# Tuning a minibinder against a DUF3122 protein

The target is a DUF3122 domain-containing protein from Comamonadaceae, possibly a single domain of it.

Target sequence: MANRAIRTLWALSLCVAGVMPAWAERLDDSASPRARVQATIEATGAAAGSPYVLATFRGVEYRLATGAYVGRRARISLVVPMLIDGLRSPAGLRLEWRGAGAFASGAAGPGERRVVWVGTVPAPWMVERLDLRMQLDLREWRATSLRALNVETYFEIEVMP

Starting minibinder: QKKKKIKVTIKPLGKNKDGNKINYFFRQTFTNDDGEEVENLVKIAVDADGDAEERARRRVRDLARLFARVYGADEVEITFVDDDD

Predicted structure:
């Protein structure tokens, strides 16, 4: 009766390491105190009855929960939702922002995302302040309530392999 | 369908630091679809050059009507409050 020799098959444990694309995930911003910021509205059209306004929000603070990503190389993007309650077409909104910290300044319309930060996540919280400017065409807005006119931008994080 | 009425009070805040804009405080109140009374507070800046006060009041009144349309109002009541003691 022949015994099978026990052989080490460590050579067959070759790992095929592929670079998998990281999933973009929405960052929890629920700790952010943005409800305290009052908008300043400027009329931007010269003609009487012009529907164009610029809404400025200064010093909007975002507190982003990044604890799950500390030490990971990642990309953070600002996202403007495609579907915005009360907005009848994307032409009715353009967002501009200016960063005061680590986040880059930029501009985006509905359904767009912009990378604002790339790096190794340094802490379980990232606190960023932005000055926001919203260019509005009021013809393109029909709100069902005052709360619906509040545009909710958010952030996504993508861990890079 | 119920007739929706929005009240807007507009308070002048004076010119900005550079004197090139006139600021207004825009207070809009109405009853929302849930029956709650809601207040929207907005600061509006308009150009102050020339006979700008009259143009600014017209522009702010036009904006008040546009905002009322945004909220689906059938009527808007606009009141300027020049001195709210």
């Amino acid at each position: 009766m022949a015994n099978r020799a026990i052989r080490t098959l460590w050579a067959l444990s070759l790992c095929v390491a592929g670079v998998m694309p990281a999933w973009a995930e929405r960052l929890d911003d629920s700790a952010s105190p943005r409800a305290r910021v009052q908008a300043t509205i400027e009329a931007t059209g010269a003609a009487a009855g012009s529907p164009y306004v610029l809404a400025t929000f200064r010093g909007v603070e975002y507190r982003l929960a990044t604890g799950a990503y500390v030490g990971r190389r990642a990309r953070i993007s600002l996202v403007v939702p495609m579907l915005i309650d009360g907005l009848r077409s994307p032409a009715g909104l353009r967002l501009e922002w200016r960063g005061a910290g680590a986040f880059a300044s930029g501009a985006a319309g509905p359904g767009e995302r912009r990378v604002v930060w790339v790096g190794t996540v340094p802490a379980p919280w990232m606190v960023e302040r932005l000055d926001l400017r919203m260019q509005l065409d009021l013809r393109e807005w029909r709100a069902t309530s005052l709360r619906a006119l509040n545009v909710e931008t958010y952030f996504e994080i993508e861990v890079m392999p | 369908q119920k007739k929706k009425k929005i009240k807007v009070t507009i308070k002048p805040l004076g010119k900005n630091k550079d004197g090139n804009k006139i600021n207004y405080f825009f207070r809009q109140t109405f009853t929302n679809d849930d029956g709650e009374e809601v207040e929207n507070l907005v600061k509006i800046a308009v150009d102050a050059d020339g006979d700008a006060e009259e143009r600014a009041r017209r522009r702010v009144r036009d904006l008040a009507r546009l905002f009322a349309r945004v909220y689906g109002a059938d009527e808007v009541e606009i009141t300027f409050v020049d001195d709210d003691d």

All structures and binding outcomes here come from a model, and none has been measured.

## The third strand and the helix

Round 1 tries Ala45→Val in the binder, and predicted binding is weaker than for the starting design, our first reference. Ala45 lies on the binder's third strand, where its backbone hydrogen-bonds to that of target Ile41. With valine, the model finds no convincing way to dock the binder. Valine usually suits strands, so the likely trouble is a lack of room for its branched side chain.

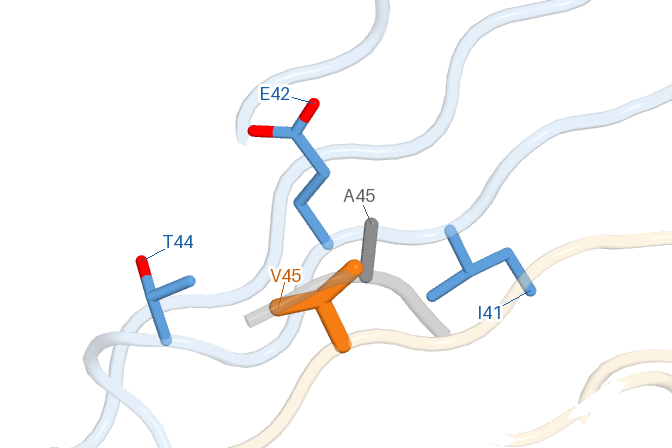
Ala45→Val near target Ile41, Glu42 and Thr44, with the old side chain in gray, the new one in orange and target residues in blue. The close-ups each come from a single predicted structure, whose polar contacts are dashed; some don't hold up in repeat predictions, and the text doesn't count them.

In round 2, Asp62→Ala is predicted to bind much more weakly. Asp62, on the binder's helix, rests against target Gly49 and hydrogen-bonds to its backbone. Alanine has no polar group to offer that loop, and the variant's placement becomes uncertain. The starting design remains the reference.

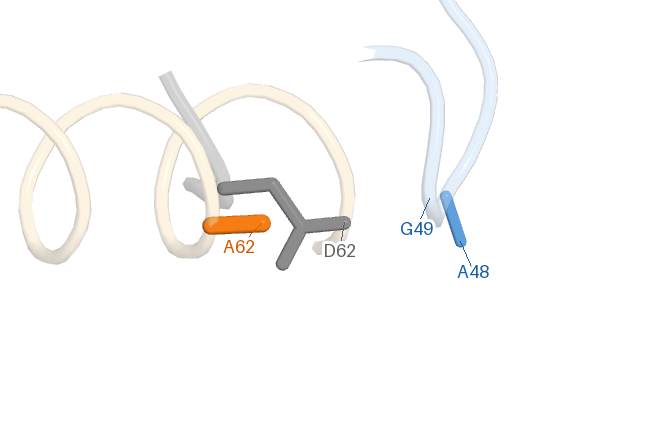
Asp62→Ala beside target Ala48 and Gly49.

Round 3 brings Leu41→Asn, and the binder is predicted to bind more tightly. This third-strand position only grazes target Gln38, before and after the swap. Elsewhere, binder Tyr71 gives up its contact with target Leu146 and gains a backbone hydrogen bond with Arg147. A polar residue may suit a largely uncovered site better than leucine, though the local contacts do not establish that. Asn41 is kept in the new reference.

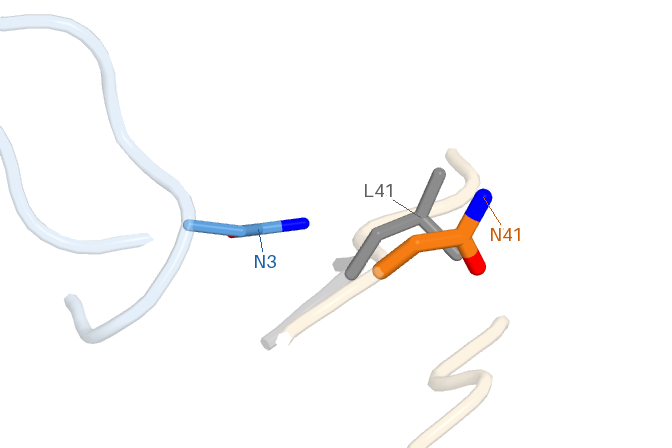
Leu41→Asn, drawn with target Asn3.

With Tyr71→Asp in round 4, the binder is far less likely to bind, by the model. Besides its backbone bond to target Arg147, this helix residue lies against Arg147, Ala148 and Leu149. The aspartate variant has no reliable docking position. Putting a short, charged side chain in place of a broad ring probably removes useful packing and leaves a charge against a partly hydrophobic surface.

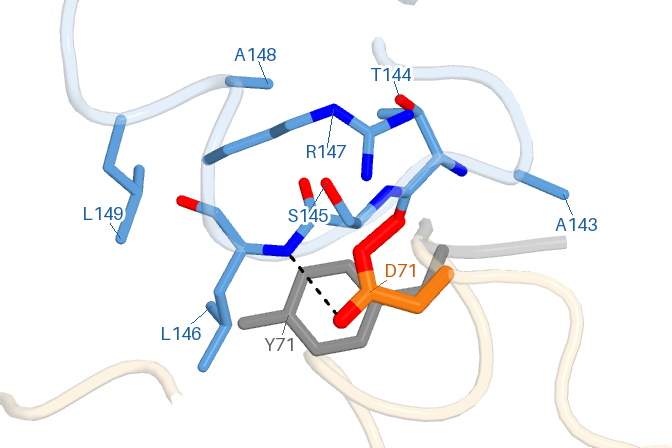
Tyr71→Asp against the target stretch from Ala143 to Leu149.

## Side chains facing the target's strand and loops

Round 5 tests Lys21→Val, and predicted binding is much weaker. From the binder's second strand, Lys21 forms a salt bridge with target Glu42. Valine has neither the reach nor the charge to replace it, which may be why the model cannot settle on a complex.

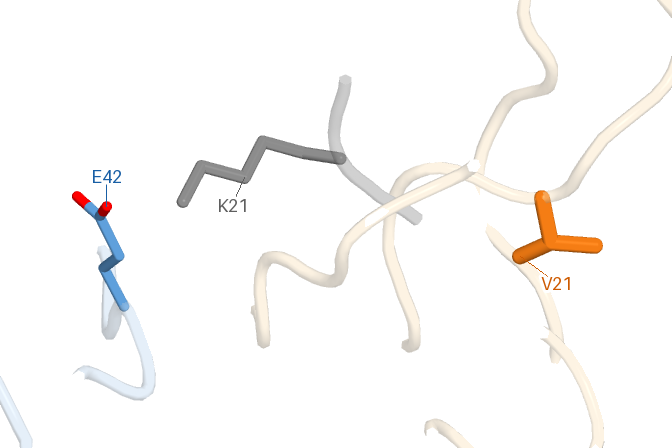
Lys21→Val near target Glu42, with the variant laid onto the earlier design's pose.

Arg69→Gln, in round 6, leaves predicted binding about the same. Arg69 reaches from the binder's helix to hydrogen-bond with the backbone of target Leu138 and Trp141, whereas glutamine bonds to Arg142. Meanwhile, binder Arg59 moves its hydrogen bond from the backbone of target Thr44 to that of Gly45 and stops packing against Ser50. Position 69 apparently can do without a charge when another polar link is available. With no clear gain, the reference keeps arginine.

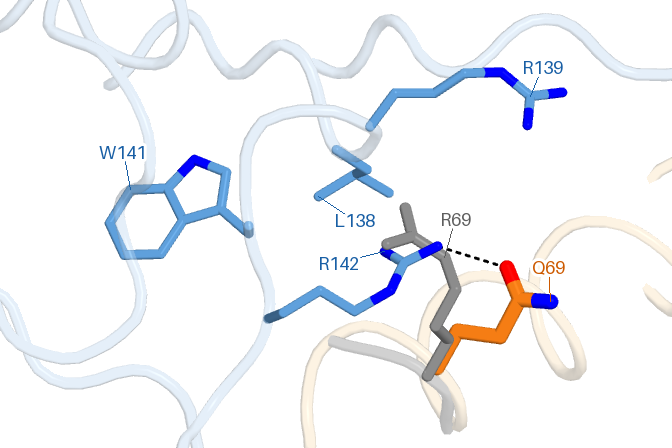
Arg69→Gln beside target Leu138, Arg139, Trp141 and Arg142.

Round 7 returns to the third strand with Ala45→Met, which is predicted to bind far more weakly. In the current reference, the backbone of Ala45 pairs with target Ile41 and Ala43. With methionine, the model again gives no trustworthy arrangement. Since both a branched and a long, flexible replacement fare poorly, bulk here probably hinders the close approach that backbone pairing needs.

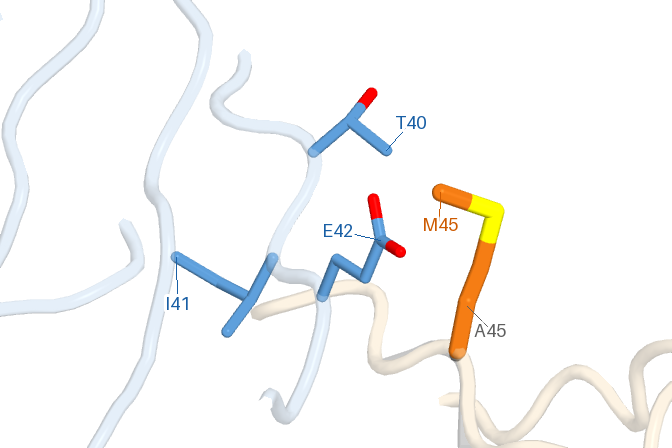
Ala45→Met near target Thr40, Ile41 and Glu42, with the variant laid onto the earlier design's pose.

After Glu39→His in round 8, the model rates the binder less likely to bind. Neither side chain at this third-strand position makes lasting contact with the target. The losses occur elsewhere: binder Phe30 leaves target Arg147, and binder Arg59 loses its packing and hydrogen bond with target Ser50. The effect seems indirect, and Glu39 stays.

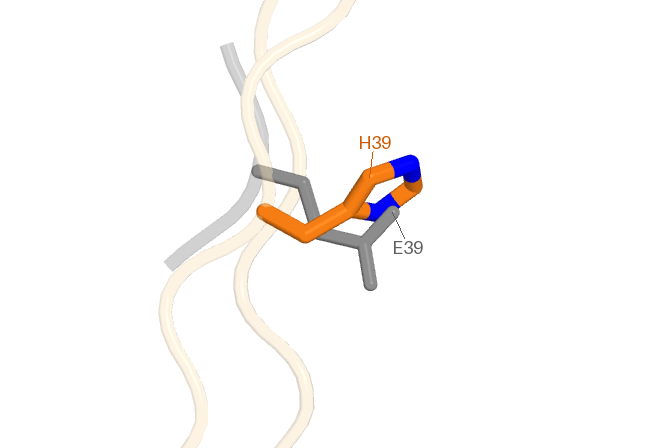
Glu39→His, with no target residue close enough to draw.

Round 9 tries Arg69→Ser, and predicted binding is weaker. Arginine's hydrogen bonds to the backbone of target Leu138 and Trp141 give way to a faint brush with Arg142. Binder Tyr71 also loses its packing and backbone bond with target Arg147. Set beside the tolerated glutamine, this suggests that position 69 needs a polar side chain long enough to reach the loop. The reference is unchanged.

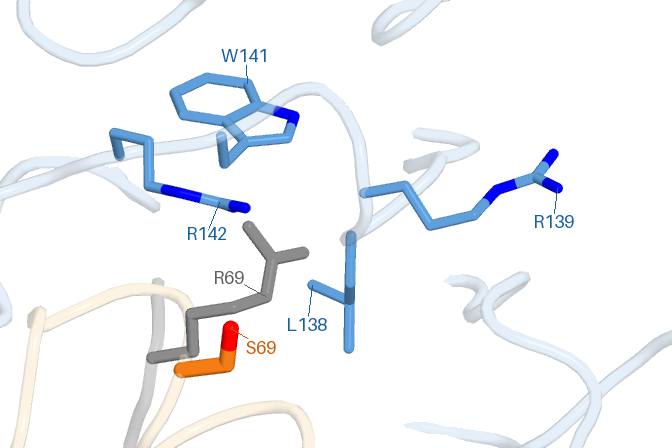
Arg69→Ser beside target Leu138, Arg139, Trp141 and Arg142.

## The periphery and the helix face

In round 10, Lys17→Arg is predicted to bind much more tightly. Neither residue holds a steady contact with the target from this spot on the binder's first strand, yet the whole binder shifts. Its Asn32, Glu36 and Val38 now pack against target Leu146. In exchange, binder Phe30 leaves target Arg147, while binder Ile44 loses its packing and Ala45 its backbone bond with target Ile41.

Better cover for the hydrophobic Leu146 may account for the gain, although the contacts do not explain how so conservative a swap moves the binder. The reference now carries both Asn41 and Arg17.

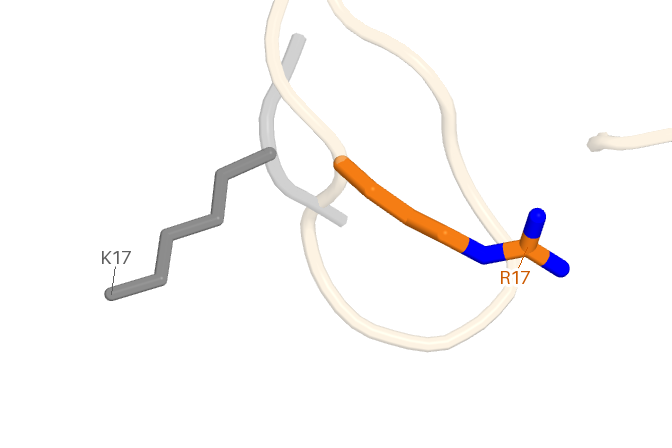
Lys17→Arg, with no target residue near enough to show.

Round 11 repeats Asp62→Ala on this new reference, and predicted binding is again much weaker. Asp62 now only skims target Ala48 and Gly49, but the alanine variant still cannot be placed with confidence. The hydrogen bond seen in round 2 is therefore unlikely to be the whole explanation. The aspartate may also support the binder's own structure or charge balance.

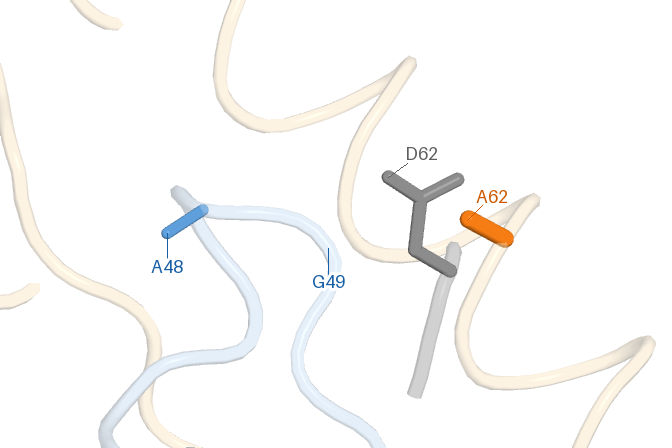
Asp62→Ala on the later reference, near target Ala48 and Gly49.

## The binder's terminus and outer surface

Gln1→His, the swap in round 12, makes the binder far less likely to bind, by the model. The first residue has no steady hold on the target in either form, but the binder moves. Its Ile44 packs on target Ile41 again, and its Ala45 pairs with target Ile41 and Ala43. At the same time, binder Asn32, Glu36 and Val38 come off target Leu146. This largely reverses the trade of round 10, supporting the idea that covering Leu146 matters more than those strand contacts. The swap is dropped.

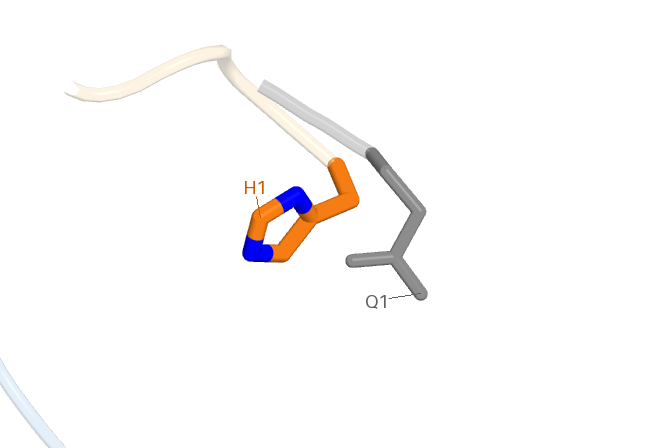
Gln1→His, with no target residue within drawing range.

For Phe26→Tyr in round 13, predicted binding is essentially unchanged. Neither ring engages the target consistently from this second-strand position, so the added hydroxyl appears to have little to do at the interface. The reference retains phenylalanine.

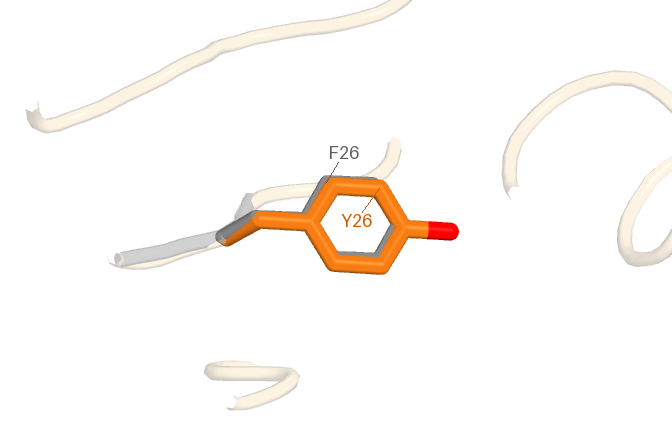
Phe26→Tyr, with no target residue close by.

Round 14 reverses a charge with Arg58→Glu, and the variant is predicted to bind about as tightly as the reference. This helix position has no regular partner on the target before or after, which probably explains the tolerance. The swap is not carried forward.

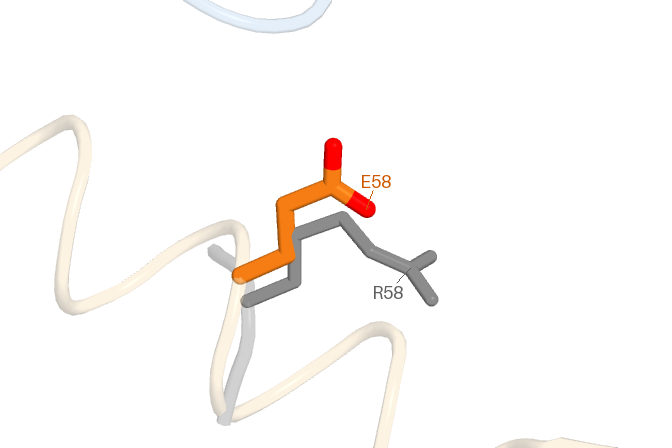
Arg58→Glu, with the target too distant to draw.

In round 15, Lys2→His is predicted to bind far more weakly. Neither residue at this terminal loop position stays in touch with the target, but the binder shifts again. Its Lys21 regains the salt bridge with target Glu42, and its Ala45 the backbone bond with target Ile41. However, binder Asn32 and Glu36 leave target Leu146, and binder Val38 leaves target Arg147. As in round 12, restored strand contacts do not seem to make up for losses around Leu146. Why the terminus has this influence is unclear.

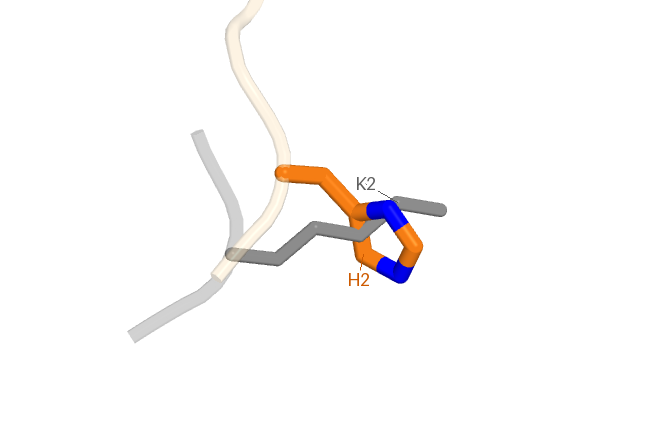
Lys2→His, with the old binder laid onto the new pose and no target residue close enough to draw.

## What the target asks of a binder

The best design is the round 10 reference, Leu41→Asn + Lys17→Arg. It is predicted to bind much more tightly than the starting design, and the model is confident in its interface.

Final sequence: QKKKKIKVTIKPLGKNRDGNKINYFFRQTFTNDDGEEVENNVKIAVDADGDAEERARRRVRDLARLFARVYGADEVEITFVDDDD

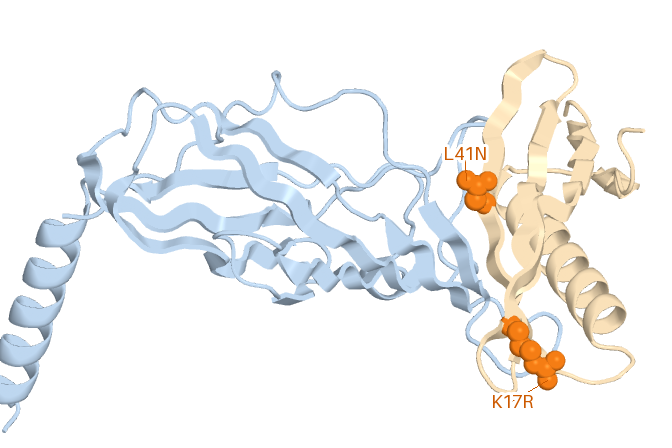
The final complex, with the target in pale blue, the binder in pale orange and the side chains that differ from the start as orange spheres.

The predictions favor a binder that covers the target's hydrophobic loop residues. Binder Phe30, Asn32, Glu36, Val38 and Tyr71 surround target Leu146, with Glu36 also bonding to its backbone. The helix supplies nonpolar and aromatic side chains: Leu66 meets target Pro51, Phe67 meets Ile41 and Leu138, Val70 meets Leu138, Trp141 and Leu149, and Tyr71 also reaches Leu149.

They also favor a strand laid along the target's strand. Binder Asn41 and Lys43 pair with the backbone of target Ile41, against which binder Asn40 and Val42 pack. Polar side chains complete the fit, with Asn41 bonding to target Gln38, Lys43 forming a salt bridge with target Glu42, and Arg59 bonding to the backbone of target Gly45.

Before the shift in round 10, the model prefers a small residue at binder position 45, lysine over valine at 21, a long polar side chain at 69 and tyrosine over aspartate at 71. It favors keeping Asp62 in both arrangements and Arg17 in the later one, while positions 26 and 58 tolerate the swaps tried. The predictions argue against histidine at positions 1, 2 and 39, and against changes, however remote, that draw the binder away from target Leu146.